A lysine flanked by an isoleucine, both with backbone open to hydrogen bonding, marked this site on the target, a type II secretion system protein GspE N-terminal domain-containing protein from Eneladusvirus BF. The binder was a 75-residue miniprotein. All structures here were models, and every effect on binding was predicted by scoring them rather than measured.

Target sequence: MTTIIVTRNTNIGSINELIELINKHGSENVTIKSMYNLLSSSNCSVQELYNLLQVLNSESAGVLINNILDDNRLYNKVLENSEFTETQINEHLYDIAVAKKAHIQNVRTSTTIEQLNKLAEANIAPLYYVEVLPVIDLPFIQKYGEQMDLLGVVRNSRNPAVVAFAQNLLNNKE

Starting binder: QSKRPPTDAEIEAAAAIVLAEALRRFPDSPDGLYPEVLKMVRARLPGASPSTVVFTAEDIVEKVLANIERRRRAQ

Predicted starting complex, target first:
Amino acid sequence: MTTIIVTRNTNIGSINELIELINKHGSENVTIKSMYNLLSSSNCSVQELYNLLQVLNSESAGVLINNILDDNRLYNKVLENSEFTETQINEHLYDIAVAKKAHIQNVRTSTTIEQLNKLAEANIAPLYYVEVLPVIDLPFIQKYGEQMDLLGVVRNSRNPAVVAFAQNLLNNKE
Amino acid sequence: QSKRPPTDAEIEAAAAIVLAEALRRFPDSPDGLYPEVLKMVRARLPGASPSTVVFTAEDIVEKVLANIERRRRAQ
């Protein structure tokens, strides 16, 4: 038996070669660092990135998506190598995360309320960090307020209805 | 149970323990190595993010693989 674990030290020439290795050896034998290293060092297309994400298991996809969202250098490289806007890149990454039930920790500050509702409904991202996003509206906090940092909402929201709702929830927590 | 993220020192301590165990359990073959190291890291760092768990585990896996190769060359 010949088990191969693909690491960042393995010579990999393309995303398609990496996908072949994942299909051959399984995701449990291909490290995220090998994927990150290849994405960082190449001008892969956004379609190649999506193809890679499709073959990953839920945990690996979540870690990779989260690292792309959290690393401005890699994120900007993905954006520059694509025909898409930042809003569209975010939508594609979040849609993949939702479809794979891949948990993520970070959302971009450019996230729209429609995207945030999608993530919240899927329950794949923590909501206690989202209170600083300016897009939070009254319907959102009415539905998800129990999961949010209400003091953060009161301090940071410029939406009077949202602030009033958050303050009312805080006052009723006696 | 702990909800706070671990400190760098806590991560290093857990990694050292897991590395020692992984070297003992996987001296010659990488079969099942990565999933088992992931399991061990998760158990010792219950407050760690998924990224912290995965990258900690991957560093350990690389060291164990280097040891397997070193042992093979010594034969």

That pair was the target's Lys33 and Ile32, and the binder's third helix lay across it. There Glu58 hydrogen-bonded to the backbone of both, Val54 and Phe55 packed alongside, and Asp59 formed a salt bridge with the lysine. The binder's second helix faced the target's Glu28 and Glu59, and the loop before it rested on the target's Thr3 and Ile5. Every swap below was in the binder.

The first mutant changed tyrosine 34 to leucine and proline 50 to aspartate, and predicted affinity increased. On the second helix, the tyrosine had packed against the target's Glu28 and Thr31, which the leucine only grazed. On the third, Asp50 gave up the proline's contact with the target's Gln105 and sat near the like-charged Glu59. These contacts did not explain the gain, but both swaps were carried forward in the current lead.

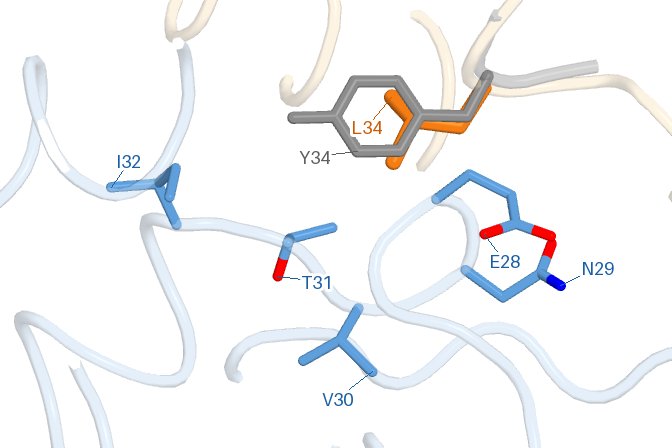
Tyrosine 34 to leucine near the target's Glu28 and Thr31, with the old side chain gray, the new one orange and target residues blue. Here and below, any dashes link polar atoms that lie close in one sampled model; the text goes by what most predictions agree on, which may be fewer bonds.

Swapping valine 54 to methionine and glutamate 58 to leucine sent computed binding sharply down. The mutant could not be placed reliably on the target. Leucine had no way to make the glutamate's hydrogen bonds, and methionine may have been too long for the valine's spot against the target's Ile32, Glu59 and Val63.

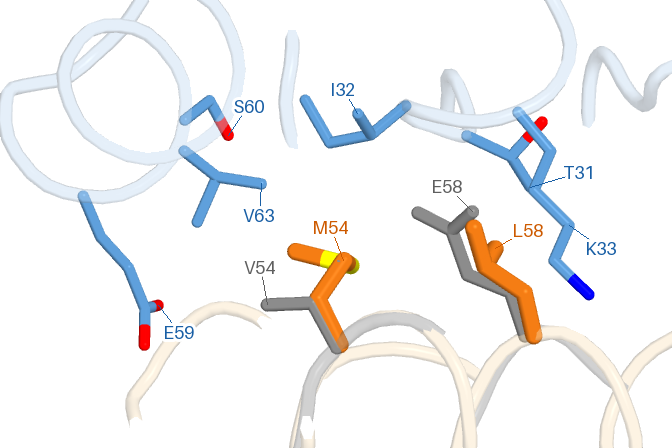
Valine 54 to methionine and glutamate 58 to leucine, overlaid on the earlier pose by the target's Ile32, Lys33 and Val63.

Glutamate 58 to glutamine, on its own, was predicted to weaken binding greatly. Again no trustworthy complex emerged. Glutamine has nearly the same shape but no charge, which suggested that the backbone of the target's Ile32 and Lys33 needed a carboxylate, a strong hydrogen-bond acceptor.

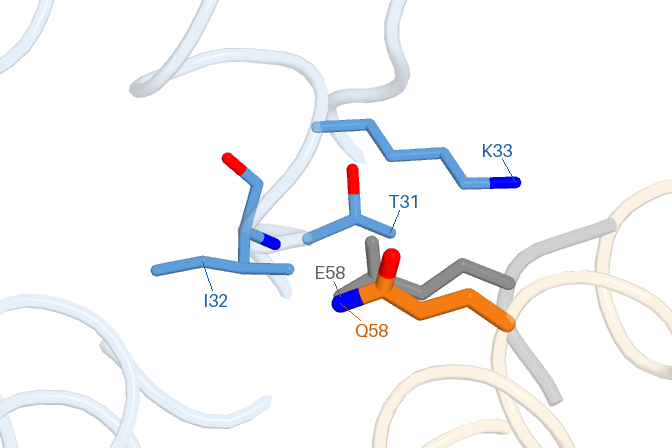
Glutamate 58 to glutamine beside the target's Thr31, Ile32 and Lys33.

With alanine 16 to glutamate, leucine 38 to lysine and valine 54 to threonine, computed binding went up. Leu38 had made no lasting contact, whereas the lysine reached from the second helix to form a salt bridge with the target's Glu59. Thr54 kept the valine's packing on the target's Ile32, and position 16 stayed clear of the interface. The new charge pair was a plausible cause, though not separately tested. All three swaps joined the current lead.

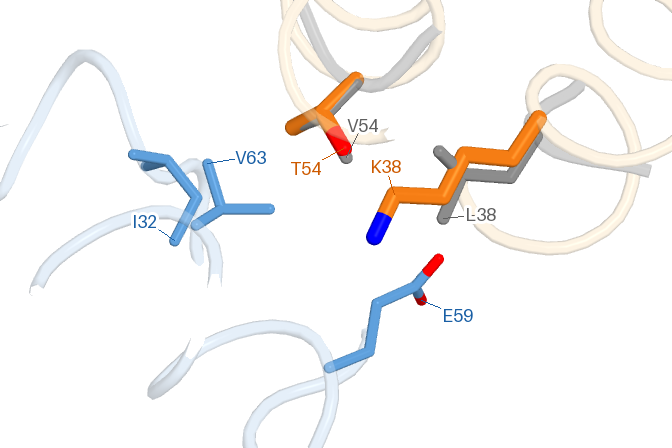
Leucine 38 to lysine and valine 54 to threonine, with the target's Ile32, Glu59 and Val63.

A mutant combining proline 30 to glutamine, phenylalanine 55 to histidine and glutamate 58 to glutamine was far inferior by the score. Gln58 held the backbone of the target's Ile32 but let go of Lys33. Gln30 and His55 found hydrogen bonds to the target's Thr3 and Asn67, while the binder's Asp31 and Ser51 lost theirs to those same partners. The glutamine at 58, already damaging alone, was the likeliest cause.

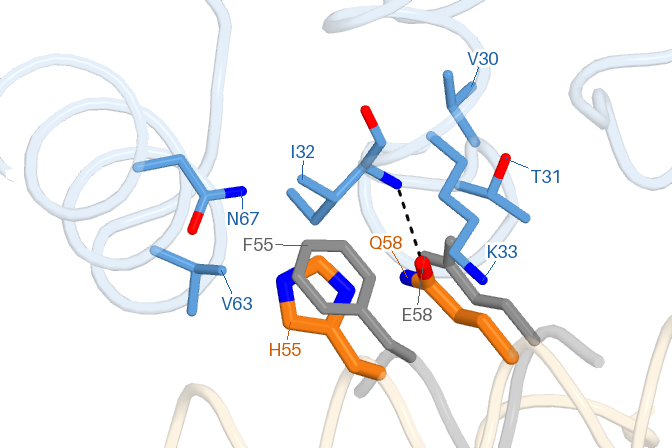
Phenylalanine 55 to histidine and glutamate 58 to glutamine near the target's Ile32, Lys33 and Asn67.

Leucine 23 to isoleucine left predicted affinity essentially unchanged. Neither side chain, on the first helix, engaged the target, and the swap was not kept.

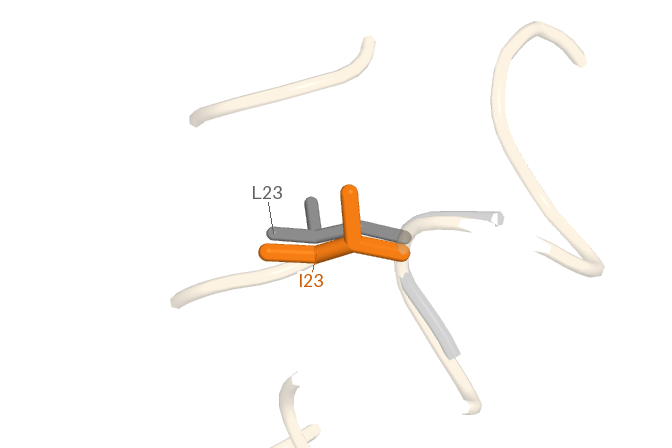
Leucine 23 to isoleucine, with no target residue close enough to draw.

When glutamate 58 went to arginine and leucine 65 to arginine, predicted affinity decreased steeply. The model gave no dependable arrangement to inspect. Arg58 would have brought positive charge up to the target's Lys33, and Arg65 replaced a hydrophobic partner of the target's Ile5, so both were plausible liabilities.

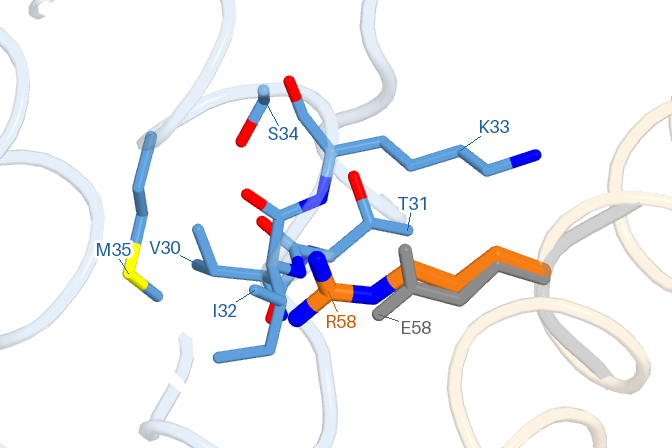
Glutamate 58 to arginine, overlaid on the earlier pose beside the target's Thr31, Ile32 and Lys33.

Arginine 42 to threonine, phenylalanine 55 to tyrosine and glutamate 58 to leucine were together predicted to weaken binding severely. How this mutant sat remained uncertain. It removed the arginine that paired with the target's Glu59 and enlarged the ring at 55, but losing the carboxylate at 58 may have been enough.

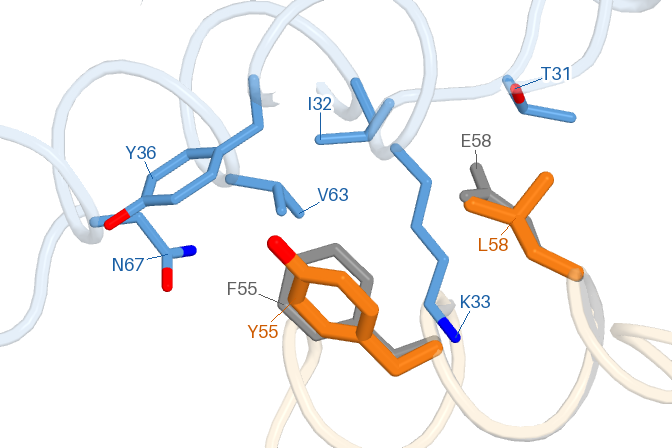
Phenylalanine 55 to tyrosine and glutamate 58 to leucine, overlaid on the earlier pose near the target's Ile32, Lys33 and Asn67.

The single swap of phenylalanine 55 to alanine was predicted to strengthen binding. The ring had packed against the target's Ile32, Lys33 and Asn67, whereas the methyl group merely brushed Lys33. Less contact was therefore favored, perhaps because a bulky ring in this partly polar spot kept the third helix from seating comfortably. This mutant became the current lead.

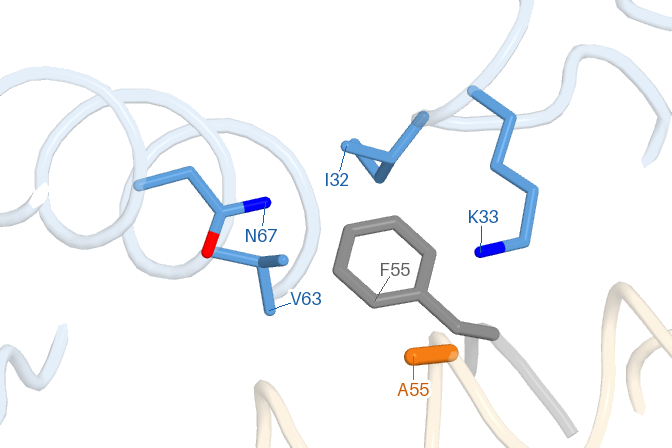
Phenylalanine 55 to alanine, facing the target's Ile32, Lys33 and Asn67.

Computed binding held about level after proline 30 to glutamate and aspartate 31 to glutamate. In this loop, Glu30 kept the proline's packing and added hydrogen bonds to the backbone of the target's Ile4 and Ile5, while Glu31 lost the aspartate's bond to Thr3. Gain and loss may have canceled, and the current lead stood.

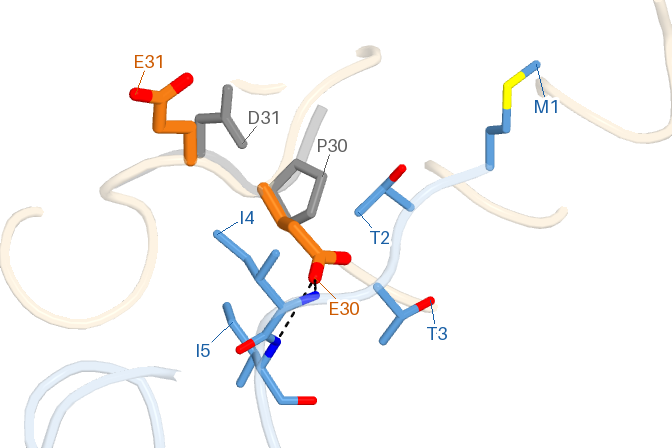
Proline 30 to glutamate and aspartate 31 to glutamate along the target's Thr3, Ile4 and Ile5.

Proline 5 to isoleucine made no real difference to predicted affinity. Near the binder's N-terminus, the isoleucine packed on the target's Tyr129, which the proline had only skimmed, and the binder's Asp59 gained a salt bridge with the target's Arg8. These additions apparently counted for little, and the swap was dropped.

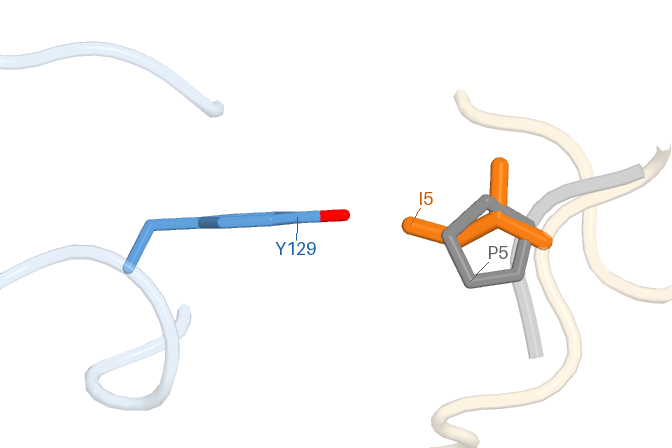
Proline 5 to isoleucine next to the target's Tyr129.

Changing leucine 34 to tryptophan and alanine 55 to phenylalanine drove computed binding far down. No convincing pose was found. Both positions had touched the target only lightly, 34 at Glu28 and Thr31 and 55 at Lys33. The starting design had docked with rings at both, so the still larger tryptophan was a suspect.

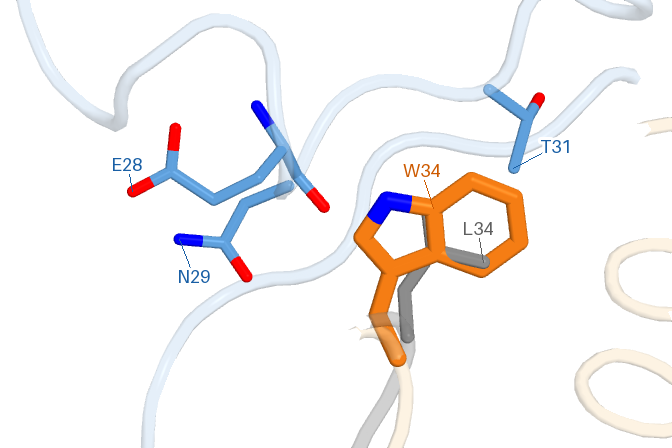
Leucine 34 to tryptophan by the target's Glu28, Asn29 and Thr31.

For aspartate 31 to glutamine, leucine 33 to valine and glutamate 58 to aspartate, predicted affinity decreased heavily. Asp58 kept the backbone hydrogen bonds but no longer packed on the target's Ile32. Gln31 lost the bond to the target's Thr3, and although Val33 still met the target's Ile5, the binder's Pro30 and Val61 came away from it. The shorter acid may have pulled the binder out of position, though the other swaps could have contributed.

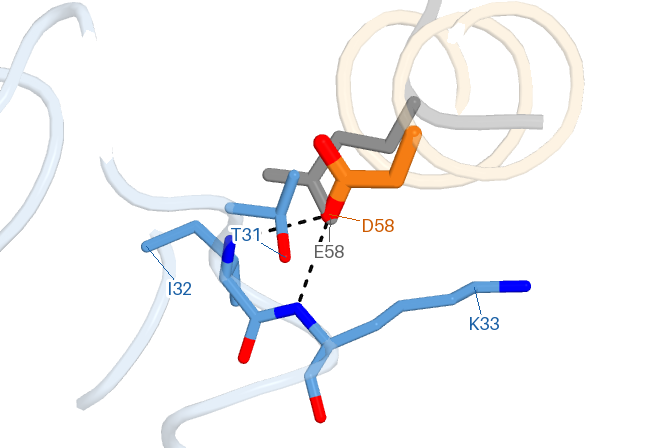
Glutamate 58 to aspartate against the target's Thr31, Ile32 and Lys33.

Threonine 54 to isoleucine with isoleucine 68 to lysine proved much inferior by the score. Ile54 added the target's Glu59 to the threonine's contacts with Ile32 and Val63, but the binder's Ser51 lost its hydrogen bonds to the target's Asn66 and Asn67. Extra bulk probably shifted that end of the helix. Position 68 made no steady contact either way, although an effect on the fold remained possible.

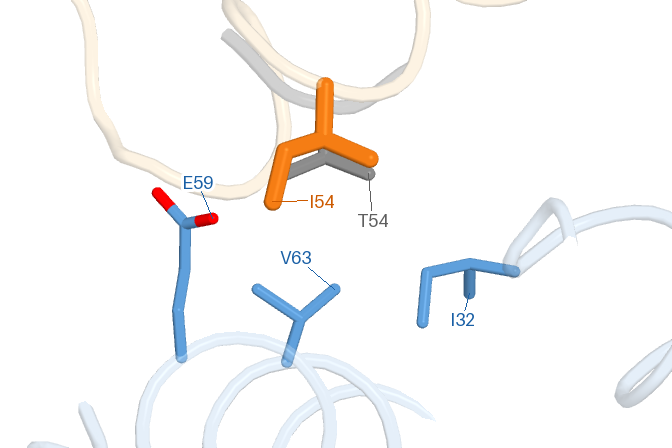
Threonine 54 to isoleucine among the target's Ile32, Glu59 and Val63.

Computed binding went down with alanine 55 to tyrosine. The ring restored packing on the target's Ile32, Lys33 and Asn67 and hydrogen-bonded to the asparagine, while the binder's Ser51 lost its own bond there. Trading one partner for another apparently did not repay the added bulk.

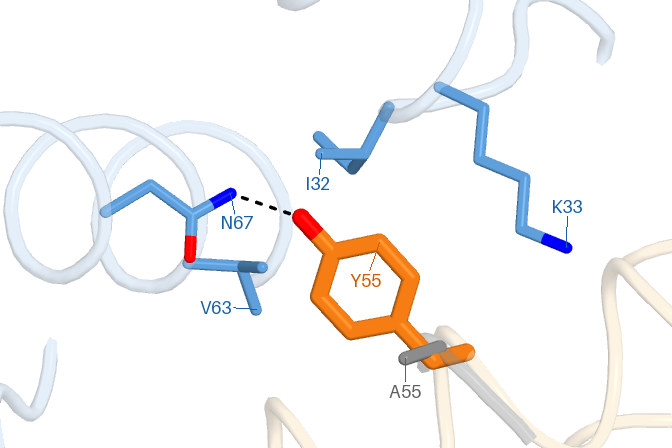
Alanine 55 to tyrosine near the target's Ile32, Lys33 and Asn67.

The mutant carrying leucine 23 to alanine, lysine 38 to leucine and alanine 55 to phenylalanine was predicted to bind more weakly. Leu38 forfeited the salt bridge to the target's Glu59, Phe55 regained its old contacts, and position 23 remained off the interface. The decline fitted the earlier preference for alanine at 55, and the missing charge pair may have added to it.

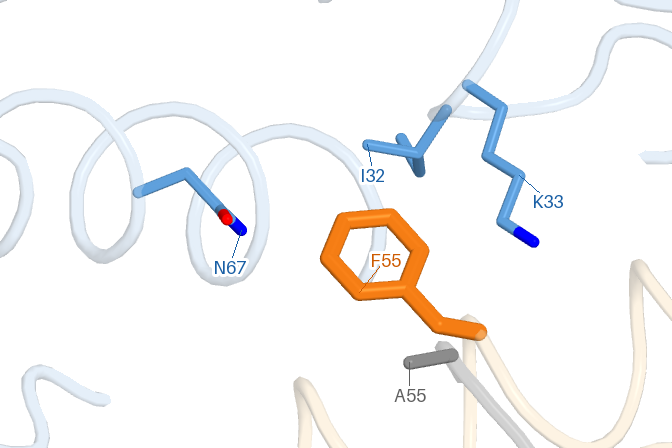
Alanine 55 to phenylalanine beside the target's Ile32, Lys33 and Asn67.

Alanine 55 to arginine, valine 61 to isoleucine and glutamate 62 to arginine produced a large decrease in predicted affinity. The binder's placement became unreliable. Glu62 had paired with the target's Arg8, so an arginine there would have turned attraction into repulsion, and Arg55 risked the same with Lys33. Ile61, where valine had met the target's Ile5, was chemically milder.

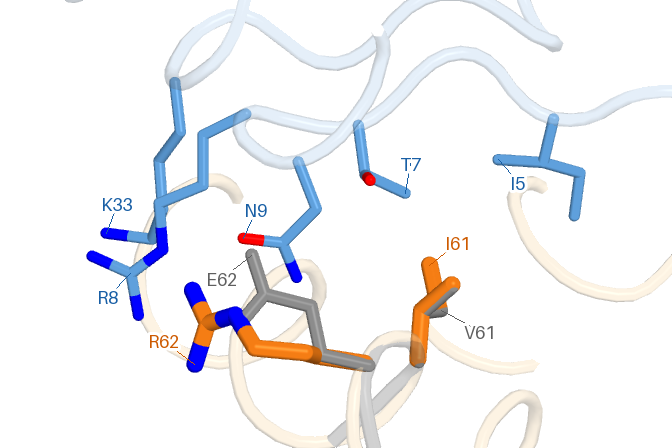
Valine 61 to isoleucine and glutamate 62 to arginine, overlaid on the earlier pose by the target's Ile5, Thr7 and Arg8.

Swapping proline 35 to lysine, serine 51 to threonine and threonine 54 to serine scarcely moved computed binding. Lys35 lost the proline's packing on the target's Glu28 and formed no salt bridge. Thr51 bonded to the target's Asn66 and Gln105 instead of Asn66 and Asn67, and Ser54 kept Val63 but released Ile32. Small polar residues seemed tolerated at this end of the third helix, but the swaps were not adopted.

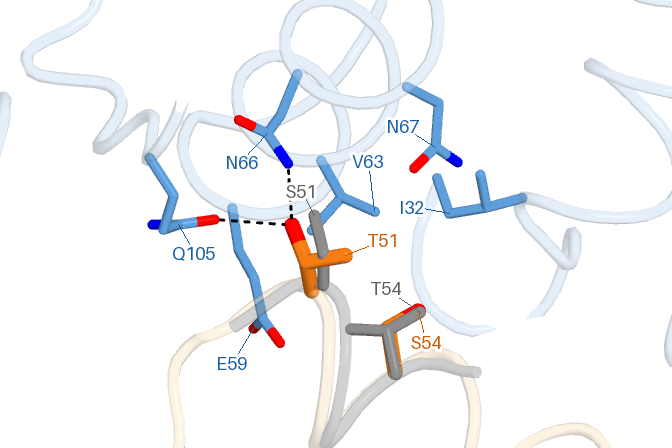
Serine 51 to threonine and threonine 54 to serine, with the target's Val63, Asn66, Asn67 and Gln105.

The best design overall was thus the mutant that introduced Ala55, which also carried Glu16, Leu34, Lys38, Asp50 and Thr54. It was far superior to the start by the score, and its interface was modelled with confidence.

Final binder: QSKRPPTDAEIEAAAEIVLAEALRRFPDSPDGLLPEVKKMVRARLPGASDSTVTATAEDIVEKVLANIERRRRAQ

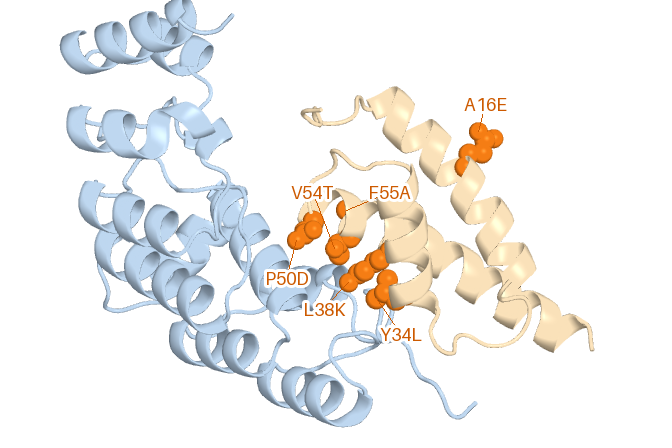
The final complex, with the target pale blue, the binder pale orange and side chains that differ from the start as orange spheres.

Above all, the predictions favored glutamate at binder position 58, against the backbone of the target's Ile32 and Lys33. Every mutant that replaced it fared much worse, although only glutamine was tested alone. Around it they favored small side chains: alanine at 55, threonine or serine at 54, and a hydroxyl at 51 for the target's Asn66 and Asn67.

The preferred design also matched charges, with Lys38 and Arg42 facing the target's Glu59, and the binder's Asp59 and Glu62 facing the target's Lys33 and Arg8. Its Pro30, Leu33, Val61 and Leu65 gave the target's Ile5 a hydrophobic cover, though none was varied alone. The things to avoid, by these predictions, were any departure from glutamate at 58, rings at 55, and probably extra bulk at 34 or 54 and positive charge opposite the target's Lys33 or Arg8.